Minibinder design against a Geodermatophilaceae histidine kinase-like ATPase domain-containing protein

The target was a histidine kinase-like ATPase domain-containing protein from Geodermatophilaceae.

Target sequence: MNREPTSPVWPSAPPPAAEQGLTWSLDHVSQLPRVRAQLRRHLAEGRSEDPTPESTDLDDQLVLAFDEMASNALRHGGGGVVARVAPHGASWLVEVCDEAPVSPPTPAVDRDPSQGGLGLHLIAEMATAHGWHTHGRAKSVWALLPR

Starting binder sequence: MSKKVKLLSITVEIKPLDGGIDEVRFIAKFSNGKSYSMDLYEPRDENPFDDFFNTRMKFFIKFFFN

Structure prediction before any mutation:
Amino acid sequence: MNREPTSPVWPSAPPPAAEQGLTWSLDHVSQLPRVRAQLRRHLAEGRSEDPTPESTDLDDQLVLAFDEMASNALRHGGGGVVARVAPHGASWLVEVCDEAPVSPPTPAVDRDPSQGGLGLHLIAEMATAHGWHTHGRAKSVWALLPR
Amino acid sequence: MSKKVKLLSITVEIKPLDGGIDEVRFIAKFSNGKSYSMDLYEPRDENPFDDFFNTRMKFFIKFFFN
Repeated sequence: MNREPTSPVWPSAPPPAAEQGLTWSLDHVSQLPRVRAQLRRHLAEGRSEDPTPESTDLDDQLVLAFDEMASNALRHGGGGVVARVAPHGASWLVEVCDEAPVSPPTPAVDRDPSQGGLGLHLIAEMATAHGWHTHGRAKSVWALLPR
Repeated sequence: MSKKVKLLSITVEIKPLDGGIDEVRFIAKFSNGKSYSMDLYEPRDENPFDDFFNTRMKFFIKFFFN
């Protein structure tokens, strides 16, 4: 099967309210391997039952989405990045906040692959909801992933 | 009717960066001449074909080939 990724601009909307979760302050992509390990450990510790292929796939999706959102913010932001993962009903909220210029996250289509963007296509397909919004000089990019 | 665009290749490139980190880039190329990429960053002193690389490749395959 062959598929071309669609290229929707992410909607402008604030993230839904979420419970307390994990938060990281990041300033360089070299921190991401450790942060991914910390997130995987948190997911494993929060389970009351043994993992299944389905729950493993959901955990993998969350870690992938988190990693892509955080790395995009680190590559495109003008400063430090605050990322978080928190429960929201039957979902995980992933939110990344930086002090970037006001612009929507845009999946790359017809662009130099060095600019990224394929990961945003994948997140849009995996997420039950996603968006971005600006508050003051900060930009927040968020997604809800099934848990 | 427009022609169906097909995925032609997925390439993985590994580029060393300063600070002991490798940039692992996944590049998908399509029959209409377009390409897309995703990047992840891995410690160089570890096997780059680790669990997270396998996770990334699994989702590439699932998204493009299922």

All structures and binding effects described here were computed, and none was measured.

Round 1 combined p.Glu42Asn, in the binder's third strand, with p.Thr55Ile, in its helix, and predicted binding stayed about the same. Glu42 had formed a salt bridge with target Arg36, and asparagine kept a polar link to it through a hydrogen bond. Ile55 rested against target Asp60, as threonine had. Binder Asp39 lost its salt bridge to target Arg75. The starting design remained the current lead.

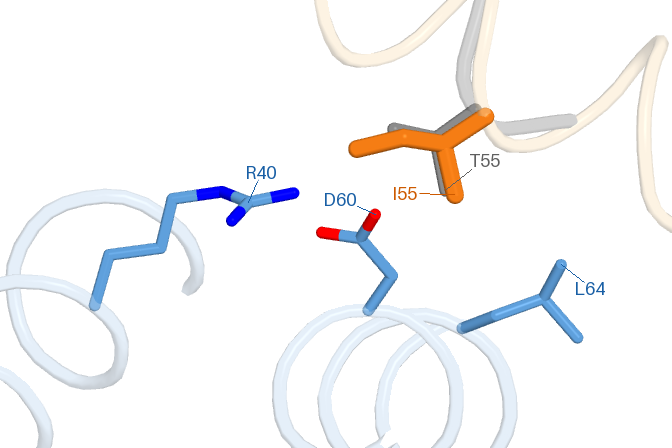
The p.Thr55Ile change with target Arg40, Asp60 and Leu64, showing the old side chain in gray, the new one in orange and target residues in blue. Throughout, dashed lines are the polar contacts of just the one model drawn; the text counts only contacts that most of the models share.

Round 2 made p.Thr55Val alone, and the modelled interface improved. Valine kept the contact with target Asp60 and added one with Leu64. It has a methyl group where threonine has a hydroxyl, which plausibly suited the neighboring leucine. Further along the helix, binder Phe64 traded target Leu118 for His121, Leu122 and Glu125, so the benefit may not have been purely local. This design became the current lead.

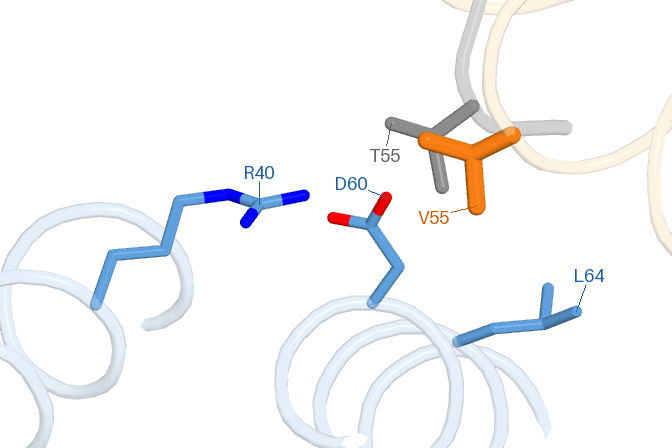
The p.Thr55Val change beside target Arg40, Asp60 and Leu64.

Round 3 paired p.Val5Met, in the binder's N-terminal loop, with p.Met38Val, in the third strand, for a predicted loss. Met38 had reached target Leu118, Gly119 and Leu122, whereas the shorter valine reached only Leu118. Met5 touched target Arg3 as well as Glu4, but binder Asn32 lost its hydrogen bond to Glu4. Reduced packing at position 38 was a likely cause, although the changes were not separated. Neither was kept.

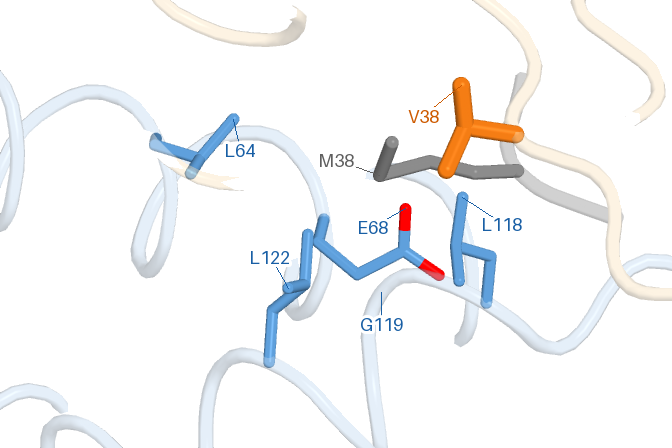
The p.Met38Val change with target Leu64, Glu68, Leu118, Gly119 and Leu122.

In round 4, p.Lys4Phe in the N-terminal loop and p.Phe30Ile in the second strand were together predicted to be damaging. Phe30 had lain against target Glu4 and Pro5, while isoleucine only grazed Glu4. Phe4 met target Met1, where lysine had lacked a stable partner, and binder Val55 lost touch with target Leu64. The cost could not be assigned to either change, and both were dropped.

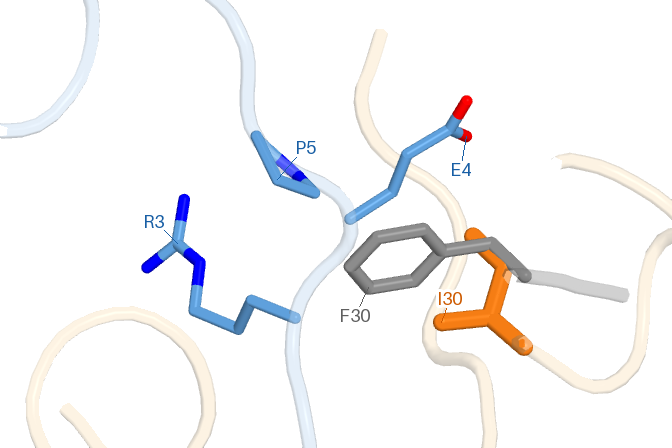
The p.Phe30Ile change near target Arg3, Glu4 and Pro5.

Round 5 introduced p.Leu7Gln and p.Met38Tyr, and predicted binding was weaker. Binder loop position 7 had no lasting target contact before or after. Tyr38, like valine earlier, kept target Leu118 but lost Gly119 and Leu122. A small branched residue and a large ring had now given up the same contacts, suggesting that methionine's flexible chain fitted this patch better, though each had come with a second change. The current lead stood.

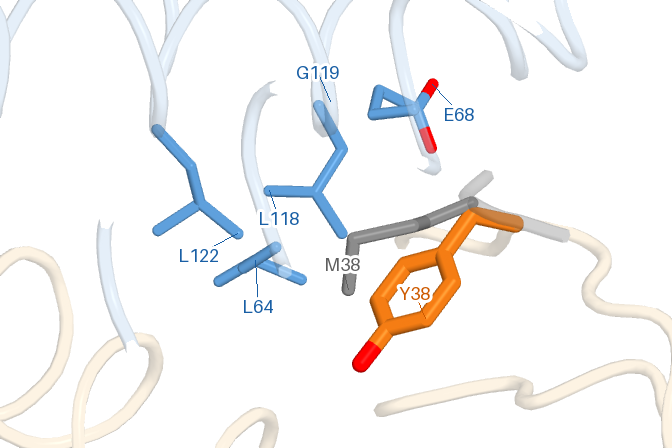
The p.Met38Tyr change with target Leu64, Glu68, Leu118, Gly119 and Leu122.

Round 6 tested p.Phe30Asn by itself, giving a design expected to be a weaker binder. The ring's packing against target Glu4 and Pro5 disappeared, and asparagine found no consistent partner. The salt bridge from binder Asp39 to target Arg75 also went. A small polar residue may have supported the binder's sheet less well than a hydrophobic one, so the lost contacts need not have been the cause. Phe30 was retained.

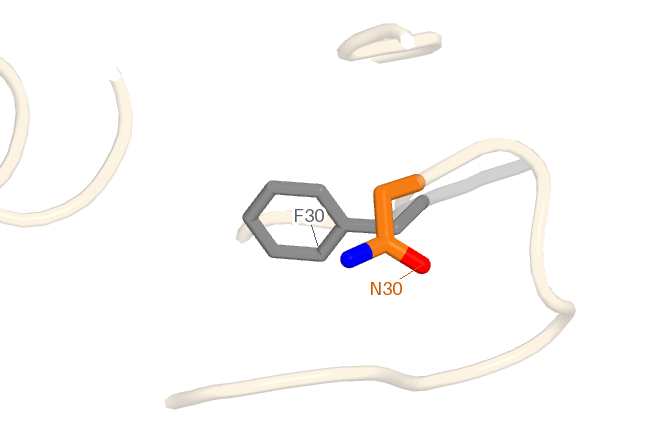
The p.Phe30Asn change, with the old binder laid onto the new pose and no target residue close enough to draw.

With p.Pro43Ser in round 7, in the third strand, the modelled interface deteriorated. Both residues touched target Pro33, so the local contact did not explain the result. Proline restricts the backbone, and replacing it may have loosened the strand. Consistent with that, binder Tyr36, Met38 and Asp39 lost packing against target His121, Gly119 and Arg75, respectively. The change was discarded.

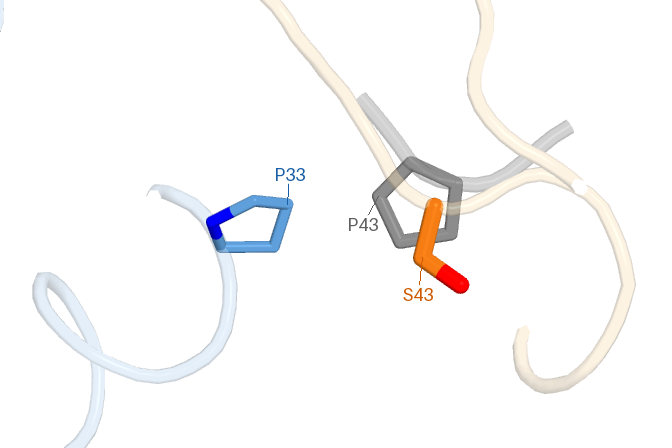
The p.Pro43Ser change next to target Pro33.

Round 8 brought p.Asp22Trp, in the second strand, and p.Arg56Lys, in the helix, a pair predicted to be advantageous. Arg56 had leaned on target Leu64 and formed a salt bridge with Asp67. Lysine kept both interactions and also bridged to Glu68, sharing its positive charge between adjacent acids. Binder position 22 made no persistent target contact as either residue, so lysine was the likelier source of the gain, although an indirect effect of tryptophan remained possible. Both changes joined Val55 in the current lead.

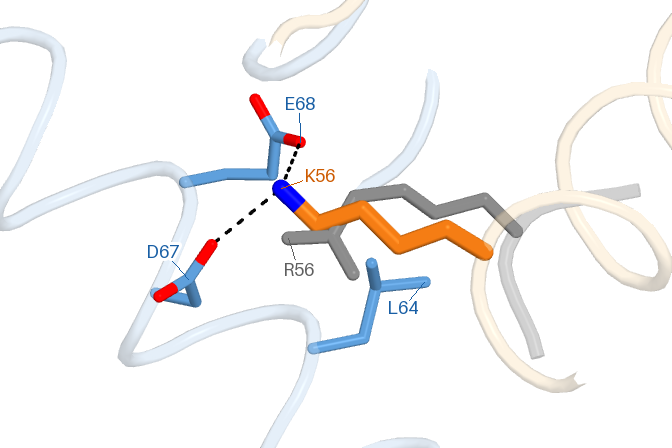
The p.Arg56Lys change with target Leu64, Asp67 and Glu68.

Round 9 altered the third strand with p.Ser37Asn and p.Glu42Leu, and the result was a predicted loss. Ser37 had hydrogen-bonded to the backbone of target Pro113 and Gly116 and paired its own backbone with Leu118. Asn37 paired with Gly116 and Leu118 but lost Pro113. Leu42 could not keep the salt bridge to target Arg36 and merely brushed it and Pro33. Depriving that arginine of a polar partner probably contributed. Neither change was carried forward.

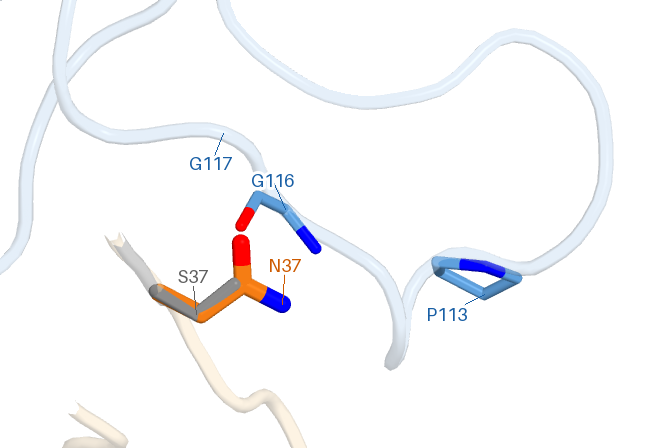
The p.Ser37Asn change alongside target Pro113, Gly116 and Gly117.

In round 10, p.Tyr41Ile in the same strand was predicted to be tolerated. Isoleucine gave up tyrosine's contact with target Ser71 but preserved the packing against Val29 and the backbone hydrogen bond to Arg36. A hydrophobic side chain suited to a strand appeared to be enough here. With no clear gain, the current lead kept Tyr41.

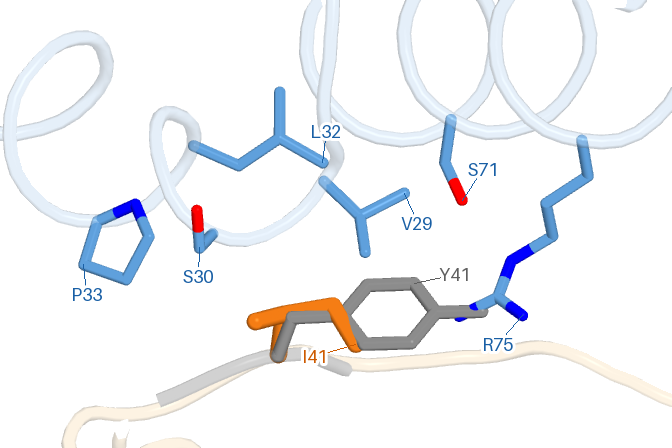
The p.Tyr41Ile change among target Val29, Ser30, Leu32, Pro33, Ser71 and Arg75.

Round 11 made the single change p.Glu42Phe, and predicted binding was far weaker. The salt bridge to target Arg36 gave way to glancing contact with Pro33 and Arg36. Asparagine had kept a hydrogen bond there in a design that held level, while leucine and phenylalanine could offer none. The pattern suggested that binder position 42 needed a polar partner for the arginine, though not necessarily a charged one. Glu42 stayed.

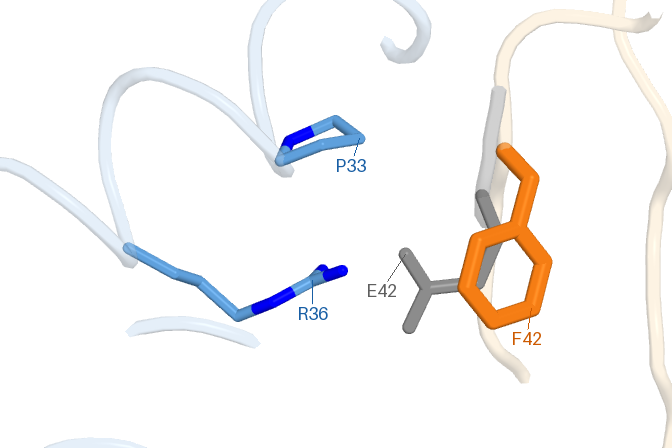
The p.Glu42Phe change with target Pro33 and Arg36.

Round 12 combined p.Phe30Leu with p.Lys34Gly, in the third strand, and left predicted binding essentially unchanged. Phe30 had touched target Arg3 and Glu4, and Lys34 had bridged to Glu4 and touched Val109. Neither replacement engaged the target reliably, and binder Asn32 and Tyr36 lost their hydrogen bonds to Glu4. The contacts did not explain so mild an outcome. Perhaps these links to the target's N-terminal loop mattered little, and leucine supported the binder's fold better than isoleucine or asparagine had. The pair was not adopted.

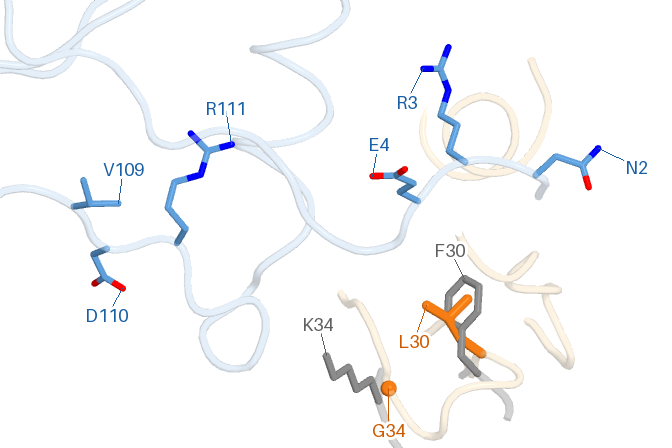
The p.Phe30Leu and p.Lys34Gly changes with target Asn2, Arg3, Glu4, Val109, Asp110 and Arg111.

Round 13 placed p.Phe64Asp near the end of the helix, and it was predicted to be severely damaging. In the current lead, Phe64 sat against target Pro5 and Leu118 and shared a backbone hydrogen bond with Arg3. Aspartate lost all of these and only skimmed target Glu125. Binder Leu7 and Phe30 also parted from the target's N-terminal loop. A negative charge probably suited neither the hydrophobic patch nor the nearby glutamate. The change was rejected.

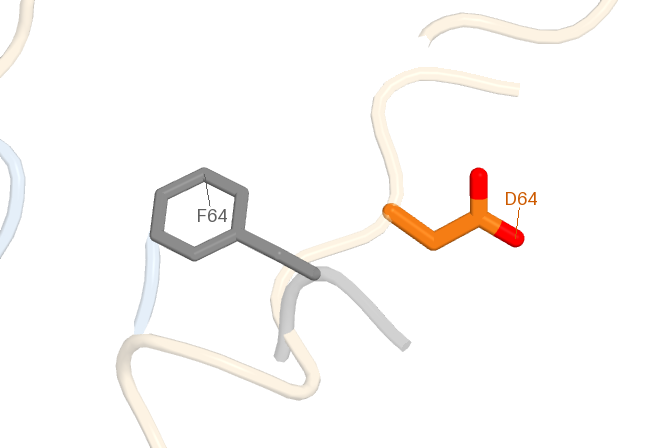
The p.Phe64Asp change, with the old binder superimposed on the new pose and no target residue near enough to show.

Round 14 joined p.Ser37Tyr, in the third strand, with p.Phe59Asn, in the helix, and produced a predicted gain. Tyr37 lost serine's bond to target Pro113 but lay against Gly116 and Gly117, where the absence of side chains leaves room for a ring. Its backbone paired with target Gly116 and Leu118, and binder Ser35 gained backbone bonds to Ser114 and Gly116. Phe59 had contacted target Asp60, Gln61, Leu64 and Met126, whereas Asn59 touched Leu64 and Leu122. Binder Lys34 and Lys58 lost their salt bridges to target Glu4 and Asp57. The longer strand pairing may have outweighed those losses, but neither change was tested alone. Both entered the current lead.

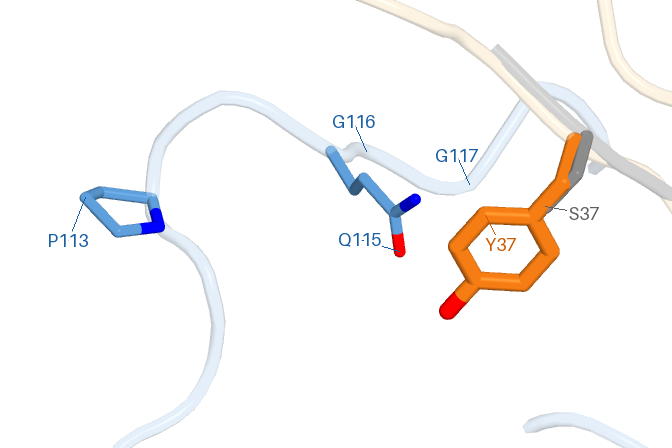
The p.Ser37Tyr change alongside target Pro113, Gln115, Gly116 and Gly117.

Round 15 tried p.Phe60Met in the helix, with no appreciable predicted effect. Methionine met target Leu118 just as phenylalanine had, suggesting that this contact did not require a ring. Additions elsewhere, including a restored salt bridge from binder Lys58 to target Asp57, brought no evident benefit. The current lead was unchanged.

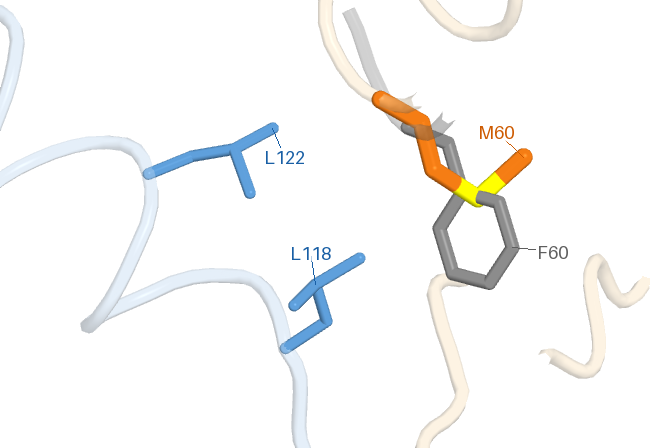
The p.Phe60Met change with target Leu118 and Leu122.

In round 16, p.Val5Pro was predicted to be neutral. Valine and proline alike made only marginal contact with target Glu4, so this binder loop position seemed to contribute little. Binder Phe64 lost its contact with target Pro5 at no apparent cost. Val5 was kept.

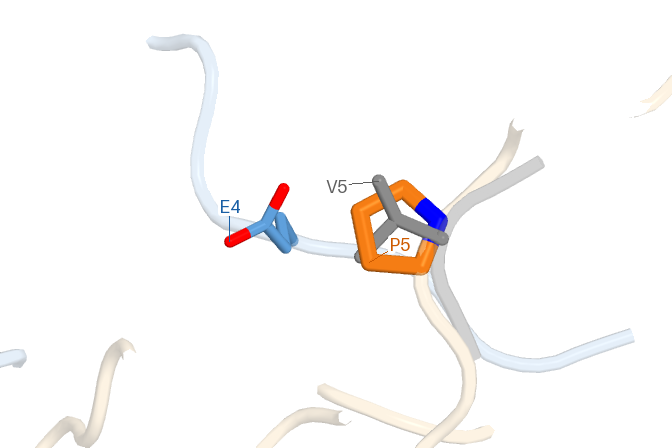
The p.Val5Pro change near target Glu4.

Round 17 put p.Val5Pro and p.Phe60Met together, and the modelled interface neither improved nor deteriorated appreciably. Binder Pro5 settled more closely against target Glu4 than valine had, and Met60 maintained the contact with target Leu118. Binder Lys58 regained its salt bridge to target Asp57, while Ser35 and Tyr37 each lost part of their backbone pairing with the target. These shifts may have offset one another, and the combination was set aside.

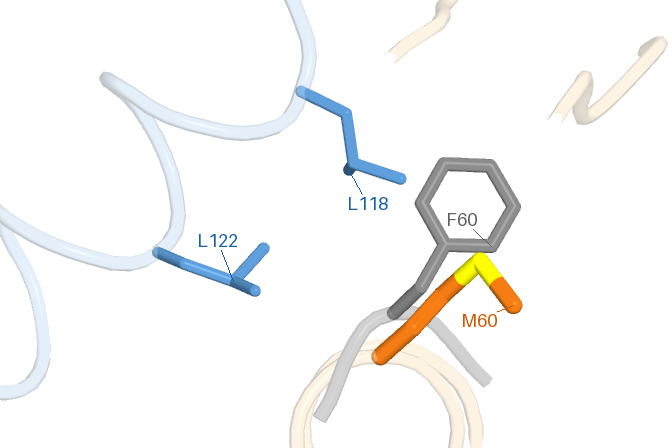
The p.Phe60Met change as modelled in round 17, with target Leu118 and Leu122.

Round 18 coupled p.Asn54Gln with p.Phe60Met, both in the helix, and predicted binding was similar to that of the current lead. Binder position 54 had no regular target partner in either form, and methionine again stood in for phenylalanine against target Leu118. The backbone of binder Tyr37 exchanged its bond to target Gly116 for one to Gly117, and binder Ser35 lost its bond to target Ser114. Neither change was taken up.

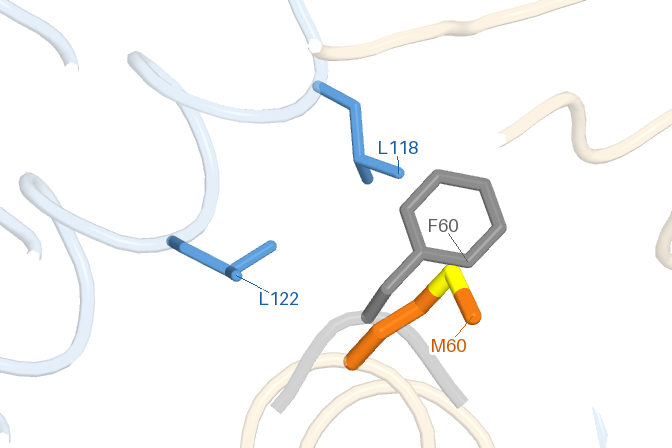
The p.Phe60Met change as modelled in round 18, with target Leu118 and Leu122.

Round 19 made p.Asn32Ser, in the loop between the second and third strands, and it was predicted to be tolerated. Serine hydrogen-bonded to target Glu4 as asparagine had, so either small polar residue appeared to serve. The current lead kept Asn32.

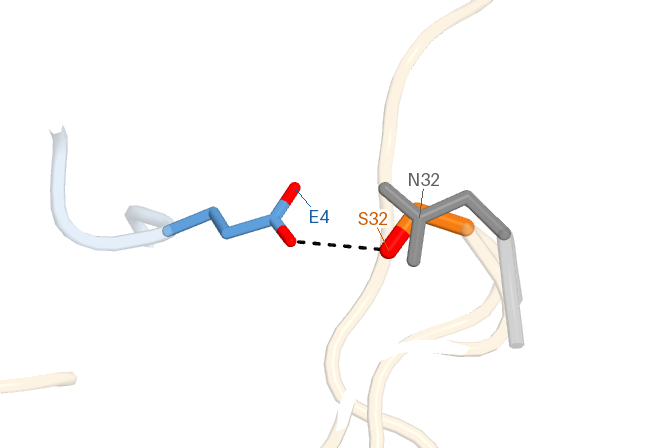
The p.Asn32Ser change beside target Glu4.

The best design overall came from round 14 and carried p.Asp22Trp, p.Ser37Tyr, p.Thr55Val, p.Arg56Lys and p.Phe59Asn. It was expected to be a much stronger binder than the starting design, and its interface was predicted with confidence.

Final binder sequence: MSKKVKLLSITVEIKPLDGGIWEVRFIAKFSNGKSYYMDLYEPRDENPFDDFFNVKMKNFIKFFFN

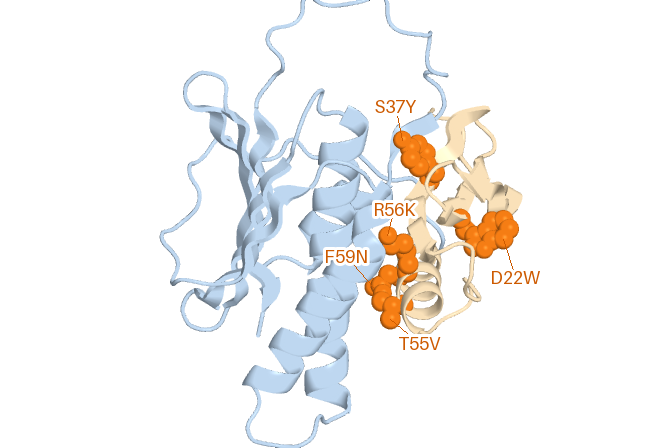
The whole final complex, with the target in pale blue, the binder in pale orange and the side chains that differ from the start as orange spheres.

Against this target, the predictions favored a binder whose third strand paired with the backbone from target Ser114 to Leu118. Along that strand they favored Tyr37 over the target's glycines, a flexible hydrophobic Met38 against Leu118 and Leu122, an acidic or hydrogen-bonding residue at 42 for target Arg36, and a rigid Pro43. In the binder's helix they favored a small hydrophobic Val55 near target Asp60, a positive Lys56 between Asp67 and Glu68, and a large hydrophobic Phe64 by Pro5 and Leu118. The support for Tyr37, Met38 and Lys56 came only from paired changes, as did that for Trp22 and Asn59. Binder Phe52 and Phe63 made broad contacts but were never varied.

The predictions allowed hydrophobic alternatives at binder positions 41 and 60 and some latitude at 5, 32, 34 and 54. They disfavored asparagine at 30, serine at 43 and, less certainly, isoleucine at 30 and valine or tyrosine at 38. The clearest things to avoid, by predicted binding, were a bulky nonpolar residue facing target Arg36 from position 42 and an acidic residue in place of Phe64.